Student: Which surface does the nanobody cover? The target is a thiol:disulfide interchange protein from Gammaproteobacteria: MSPLNTGAYRLAAGLLLILALALPAHAQQQTMDGDAIWQTLEDSNWVQDGADDADRIIYTFTDPNCPYCDQFREQAAPWIEAGRVQLRHIMVGIIKRSSTPKAATILGSEDPEAKLAENRKAYESGGIEPDEALVKEAEGQVRENNFLMRDLGARATPTTIYWDGNGELAAKQGAPRPREMPAIMGSQKPE

The starting nanobody, numbered sequentially like the target, is: QVQLVESGGGLVQPGGSLRLSCVDSRSTISVTISNWYRQAPGKERELVAALFVTDRAKYADSVKGRFTISRDNAKNTVYLQMRDLKPEDTAVYYCNLLPPERLSSGPWGQGTQVTVSS

Computed backbone of the complex, before any changes:
Amino acid sequence: MSPLNTGAYRLAAGLLLILALALPAHAQQQTMDGDAIWQTLEDSNWVQDGADDADRIIYTFTDPNCPYCDQFREQAAPWIEAGRVQLRHIMVGIIKRSSTPKAATILGSEDPEAKLAENRKAYESGGIEPDEALVKEAEGQVRENNFLMRDLGARATPTTIYWDGNGELAAKQGAPRPREMPAIMGSQKPE
Amino acid sequence: QVQLVESGGGLVQPGGSLRLSCVDSRSTISVTISNWYRQAPGKERELVAALFVTDRAKYADSVKGRFTISRDNAKNTVYLQMRDLKPEDTAVYYCNLLPPERLSSGPWGQGTQVTVSS
Repeated sequence: MSPLNTGAYRLAAGLLLILALALPAHAQQQTMDGDAIWQTLEDSNWVQDGADDADRIIYTFTDPNCPYCDQFREQAAPWIEAGRVQLRHIMVGIIKRSSTPKAATILGSEDPEAKLAENRKAYESGGIEPDEALVKEAEGQVRENNFLMRDLGARATPTTIYWDGNGELAAKQGAPRPREMPAIMGSQKPE
Repeated sequence: QVQLVESGGGLVQPGGSLRLSCVDSRSTISVTISNWYRQAPGKERELVAALFVTDRAKYADSVKGRFTISRDNAKNTVYLQMRDLKPEDTAVYYCNLLPPERLSSGPWGQGTQVTVSS
């Protein structure tokens, strides 16, 4: 079998393995000061992008009219498509007057992930058209997300919130540089 | 350099009150979120209260209605007003002040002990 099993065994460091496994990074994250903020993000109005069972969850504030949000999503595609990352889009409306209606239409749609993807595909032609009924249904959720973005001091979209390699909750404002992506995504670029 | 000093703890009877202070010597750093945490013996550190830059506050369920977090920007000080103290509030209390790029703790100070004797 693979020498990787032997390497993982040696890296586990014998007697210390049990303590490391008993107090995993997951337990450390649950007791870190970021847990309350993370719970607030989880309870917000977001659109899932990626596999249900992805090992890593990341939140990003996304405006439907934001070109850098589109750039970030394109950079993240390899990790999302590999099933390693679930990106949760907290839909906001801050860039243009049409932003809130579009965000509400996405959040209120029967398949928000598909509607968000439709908006990305149509970006060059102005994105999706707002749906008046969905806007009435979901614009309140967009306003809640806008307040959350302000509460967290996020001044631009995208702002991406993730657990870093030290177990601390970090925020990247703006589109990440390519070399910053592995730290945010939690692994080297797939392929 | 981060320099956070907690004070105001002490020994108090059940039902009593204390006001904790957290002084930040870094007057030039932008602060997005101000937090109070506590750690009781043998327990994990837990968030007690958070104050956002918008002045909205969030509290742990166990302290809701009894504790109030506030900030005096002129003094670079964050307060935790604790009322109706209970034995289960006995812990070391820690503060932190977070800039926009970090949403969880930096270095921890020594904290301030609160002891509620039954």

Tutor: The site spans helical stretches around the target's G34 to D43 and F147 to L152, adjoining loops, and strand residues from E168 to Q173. It mixes hydrophobic and charged side chains. Every structure and outcome here comes from computation, with nothing measured experimentally.

Student: What happens with N96S and L103H, both in the binder's CDR3?

Tutor: The starting design has no reliable placement on the target, so neither old residue has identifiable partners. The variant ranks worse. It also lacks a dependable pose, leaving no contacts to explain why, and the start remains the running best.

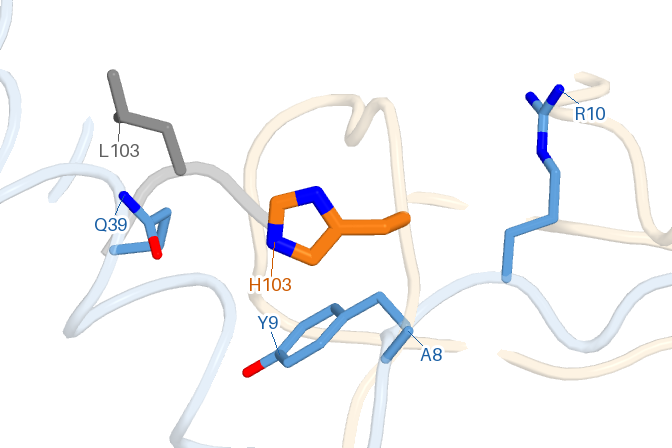
L103H near target A8, Y9, R10 and Q39, with the old binder overlaid on the new pose, the old side chain gray, the new one orange and target residues blue. These views use one predicted model apiece and draw its polar contacts as dashes; the text goes by what most predictions agree on, which may be fewer bonds.

Student: Working from that unplaced start again, what about V53L in CDR2 with P99T and P100I in CDR3?

Tutor: This ranks better and becomes the running best. A pose emerges in which the binder's I100 rests against the target's L152, G153, A154, A171 and Q173. L53 grazes target R150, D151 and G153, while T99 has no lasting partner. Removing the prolines may let CDR3 bring isoleucine to a largely nonpolar patch, but the mutations share the credit.

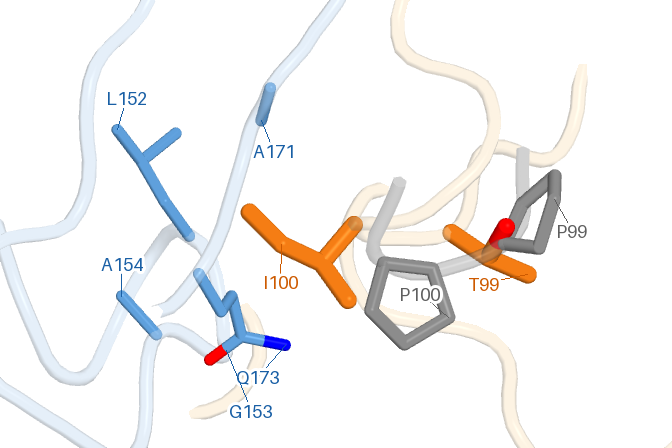
P100I and P99T beside target L152, G153, A154, A171 and Q173.

Student: The binder's R56 in CDR2 forms a salt bridge with target D151. Its S104 in CDR3 lies against E168 and hydrogen-bonds to it and to the L169 backbone. How do R56S and S104E fare?

Tutor: The pair is predicted to bind more tightly, and both are kept. S56 hydrogen-bonds to D151, and E104 only packs against E168. Binder L53 gains hydrogen bonds to D151, including a backbone-to-backbone link, and F52 reaches target L152. Binder T32, T54 and L103 lose contact with L152, R150 and I37, respectively. Perhaps the smaller serine lets CDR2 settle closer, outweighing the lost salt bridge.

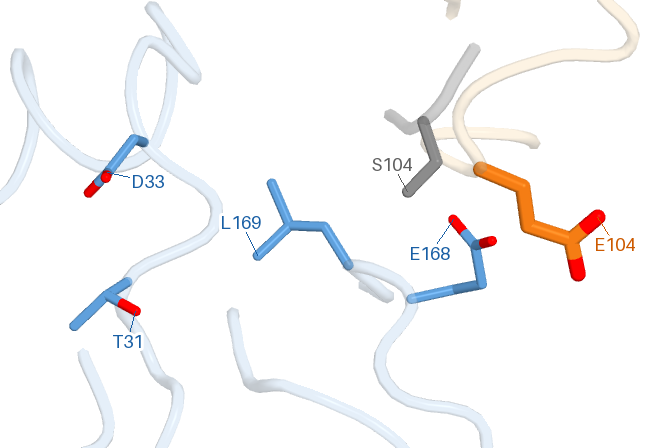
S104E with target T31, D33, E168 and L169.

Student: What follows from I33Y in CDR1, F52L in CDR2 and L103V in CDR3?

Tutor: The binder's I33 sits against target I37 and L152, its F52 against A36, T40, D151 and L152, and its L103 against L169 and A170. The variant ranks far worse and is dropped. No trustworthy pose remains. Enlarging one hydrophobic residue while shrinking the others may spoil the fit, though no single mutation can be blamed.

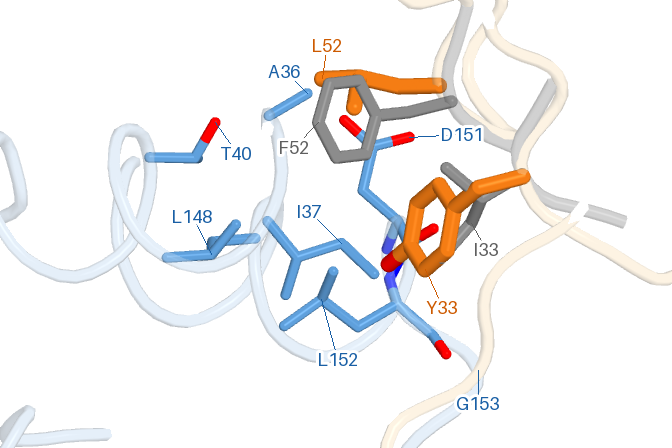
F52L and I33Y overlaid on the earlier pose, near target A36, I37, T40, D151 and L152.

Student: With those same F52 and L103 contacts in place, suppose the step is F52Y with L103R?

Tutor: Binding is predicted to be much weaker, so the running best stands. Again the model cannot place the binder reliably. A hydroxyl at 52 and a charge at 103 both bring polar groups to mostly nonpolar partners, which could cost them water without supplying replacement hydrogen bonds.

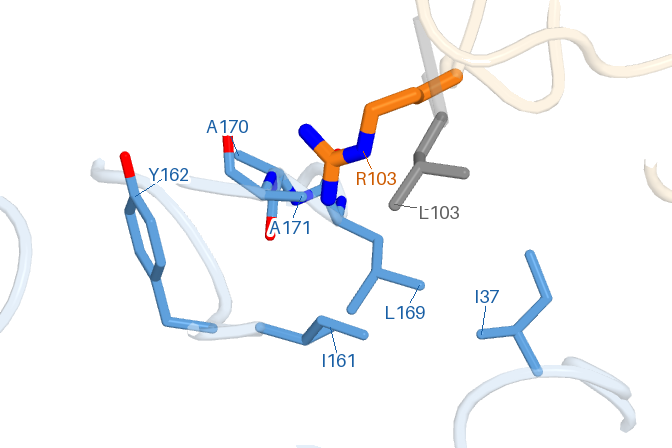
L103R overlaid on the earlier pose, near target I37, I161, L169, A170 and A171.

Student: The binder's L98 in CDR3 only brushes target I37. What does L98F do?

Tutor: It ranks worse and is set aside. F98 does press against target D33 and I37, and binder I100 picks up I161, but E104 loses E168. The ring may nudge CDR3 out of a better arrangement. Added contact at one position need not help the whole interface.

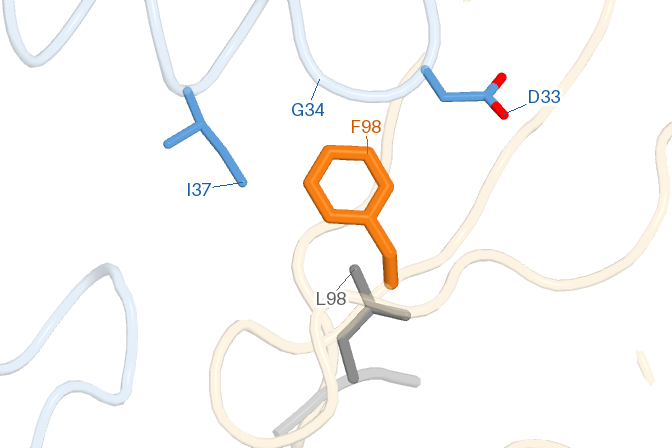
L98F beside target D33, G34 and I37.

Student: And T32Y in CDR1, where the threonine now has no consistent target partner?

Tutor: Tighter binding is predicted, and Y32 joins the running best. The tyrosine has no consistent partner either, although binder K58 gains contact with target Q39. An indirect effect on loop shape is possible, but the contacts do not really explain the gain.

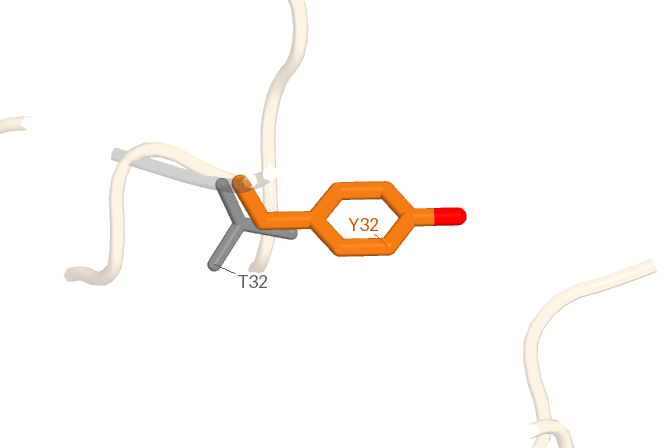
T32Y, with no target residue close enough to be drawn.

Student: Binder I33 still meets target I37 and L152, and F52 now meets A36, I37, D151 and L152. What about I33H with F52Y?

Tutor: That ranks far worse, and neither is kept. The pose shifts: H33 packs against and hydrogen-bonds to D151, while Y52 lies against F147 and D151. Binder I100 gains contacts with L152 and A154, but L47 leaves A36, and L53 and T54 lose backbone hydrogen bonds to D151. The more polar rings may be poorly suited to the hydrophobic I37 and L152, drawing the binder away from its earlier seat.

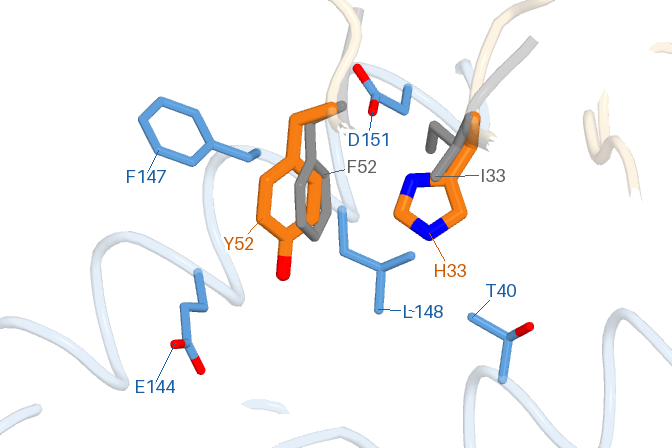
F52Y and I33H near target T40, E144, F147, L148 and D151, with the old binder overlaid on the new pose.

Student: How does the combination of L53W, L103I and E104D do?

Tutor: Beforehand, binder L53 packs on target D151 and bonds to it through its backbone, L103 covers L169 and A170, and E104 touches E168. The result is predicted to bind far more weakly and is discarded. It has no credible pose. Tryptophan might crowd CDR2, or the reshaped CDR3 side chains might fit the strand poorly; this step cannot separate those explanations.

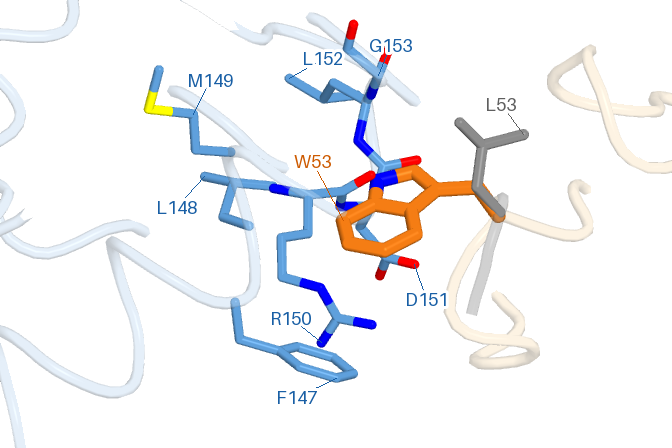
L53W overlaid on the earlier pose, beside target F147 through G153.

Student: Then what about L53N alone, given that leucine's hydrogen bonds to D151 use its backbone?

Tutor: It ranks far worse, so leucine stays. The binder again has no dependable placement, and here one mutation is responsible. Asparagine is close to leucine in size but polar, suggesting that leucine's hydrophobic shape helps hold the backbone in position. Backbone bonding does not make a side chain interchangeable.

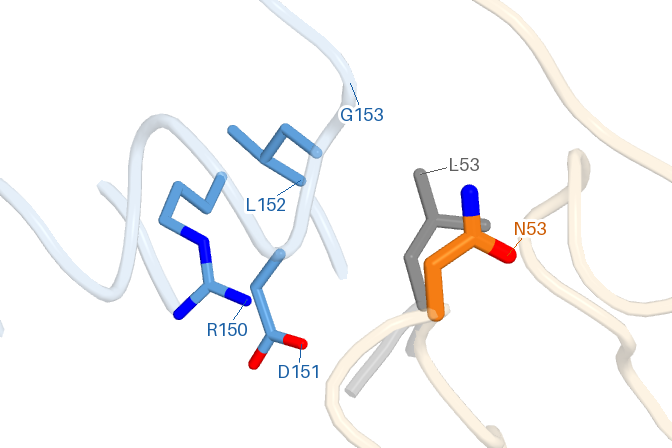
L53N overlaid on the earlier pose, beside target R150, D151, L152 and G153.

Student: Binder K58 in CDR2 rests on target A36 and Q39 and forms a salt bridge with D43. What does K58R change?

Tutor: The design ranks better, and R58 is carried forward. It retains those contacts and adds hydrogen bonds to Q39 and T40. Arginine's broad guanidinium group offers more hydrogen-bond donors than lysine's amine, which probably lets it engage several neighbors on this helix while preserving the charge pair.

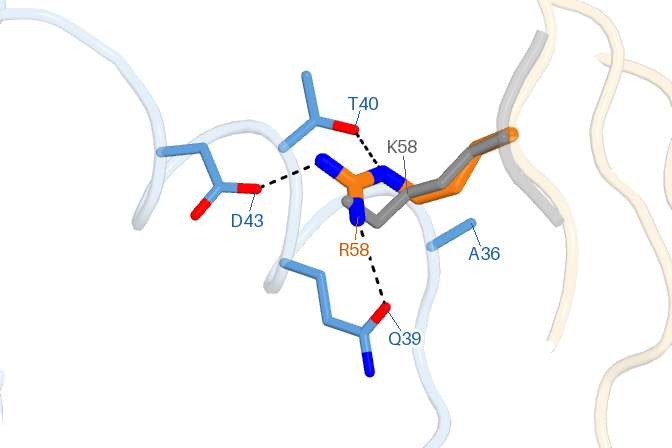
K58R with target A36, Q39, T40 and D43.

Student: Binder L53 and S56 hold target D151, and R58 has that helix network. What if L53V, S56R and R58K restore the starting residues?

Tutor: Together they are predicted to bind much more weakly, leaving the running best unchanged. V53 keeps the packing and backbone-to-backbone link with D151 but loses the other hydrogen bond. R56 regains its salt bridge, while K58 merely skims T40. Binder T54 trades F147 and a backbone bond to D151 for R150, I100 gains L152, and F52 leaves A36. CDR2 appears less well seated, and the recovered salt bridge does not compensate.

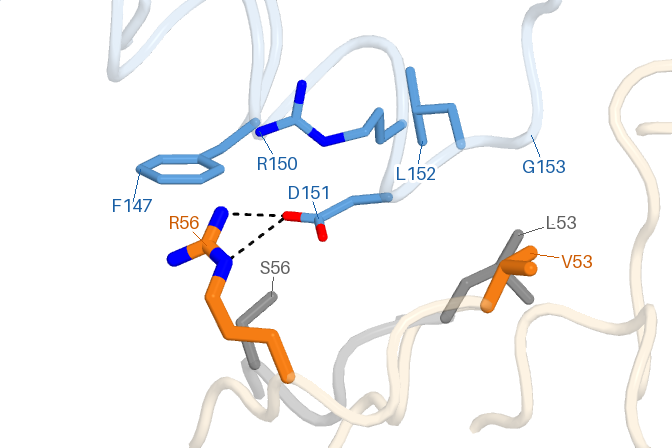
L53V and S56R near target F147, R150, D151, L152 and G153.

Student: What comes of L53W, S56P and I100L?

Tutor: Binder L53 and S56 start out hydrogen-bonded to target D151, with I100 against G153 and A171. This variant ranks far worse and is not kept. No convincing pose survives. Proline lacks serine's hydroxyl and constrains the backbone, tryptophan adds bulk, and leucine branches differently from isoleucine. Any of these could disturb the fit.

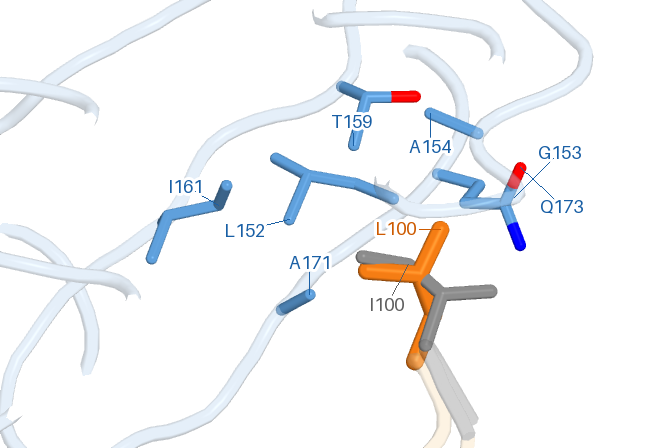
I100L overlaid on the earlier pose, near target L152, G153, A154, I161, A171 and Q173.

Student: And R58Y, I100V and L103I, where binder R58 engages target A36, Q39, T40 and D43, I100 meets G153 and A171, and L103 meets L169 and A170?

Tutor: Much weaker binding is predicted, so all are dropped. Y58 touches and hydrogen-bonds to Q39 but has no salt bridge. V100 moves to I37 and L152, while I103 keeps leucine's partners. Binder N96 gains a hydrogen bond to D33, but E104 and S105 lose E168. Losing the charge pair and displacing CDR3 are both plausible causes.

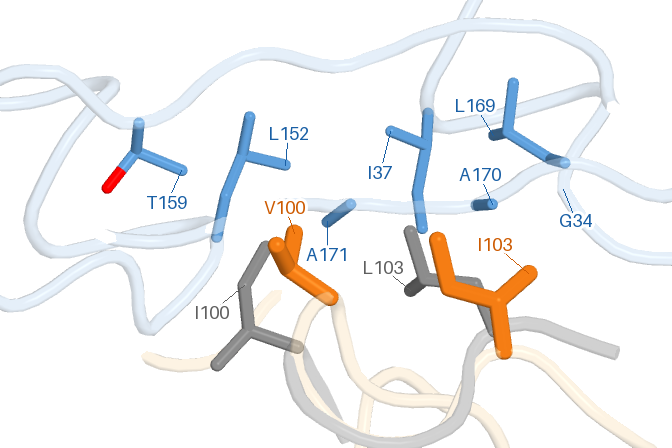
I100V and L103I near target G34, I37, L152, L169, A170 and A171.

Student: What about T54E and D55G in CDR2, with S105H in CDR3?

Tutor: Binder T54 packs against target F147 and D151, bonding to D151 through both side chain and backbone. D55 only grazes D151, and S105 has side-chain and backbone hydrogen bonds with E168. The variant ranks better and becomes the running best. E54 gives up the side-chain bond but keeps the rest and reaches R150. G55 still grazes D151. H105 retains the backbone bond with E168 and adds a hydrogen bond to D35. Glutamate may suit the positive R150, and glycine may ease the turn or remove repulsion from D151, but their individual contributions are unresolved.

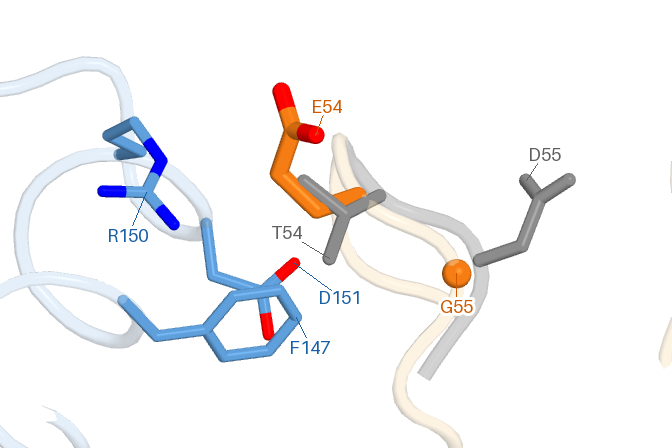
T54E and D55G beside target F147, R150 and D151.

Student: Which design is best overall?

Tutor: That one, which ranks far better than the start and has a confidently modelled interface. It carries T32Y, V53L, T54E, D55G, R56S, K58R, P99T, P100I, S104E and S105H: QVQLVESGGGLVQPGGSLRLSCVDSRSTISVYISNWYRQAPGKERELVAALFLEGSARYADSVKGRFTISRDNAKNTVYLQMRDLKPEDTAVYYCNLLTIERLEHGPWGQGTQVTVSS

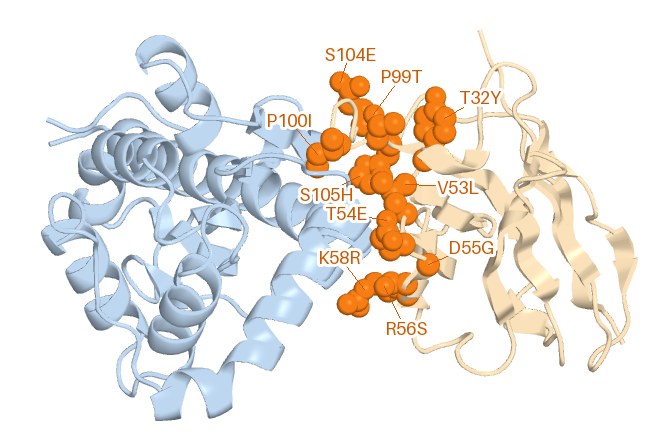
The whole final complex, with the target pale blue, the binder pale orange and side chains that differ from the start shown as orange spheres.

Student: So what does this target want from a binder?

Tutor: The predictions favor a CDR2 fitted around target D151, with backbone hydrogen bonds from binder L53 and E54 and a small polar side chain at S56. They favor arginine at 58, facing target T40 and D43. Hydrophobic binder residues supply the packing: I33, F52 and framework L47 across target A36, I37 and L152, I100 on G153 and A171, and L103 on L169 and A170. Binder E104 and H105 meet E168, with H105 also bonding to D35.

The clearest things to avoid are asparagine at binder position 53 and phenylalanine at 98, each unfavorable alone. Tryptophan at 53 and the replacements tried for I33, F52, I100 and L103 also accompany worse rankings, though only in combinations. Overall, the predictions favor preserving hydrophobic shape and backbone bonding, with polar groups placed where the target offers them partners.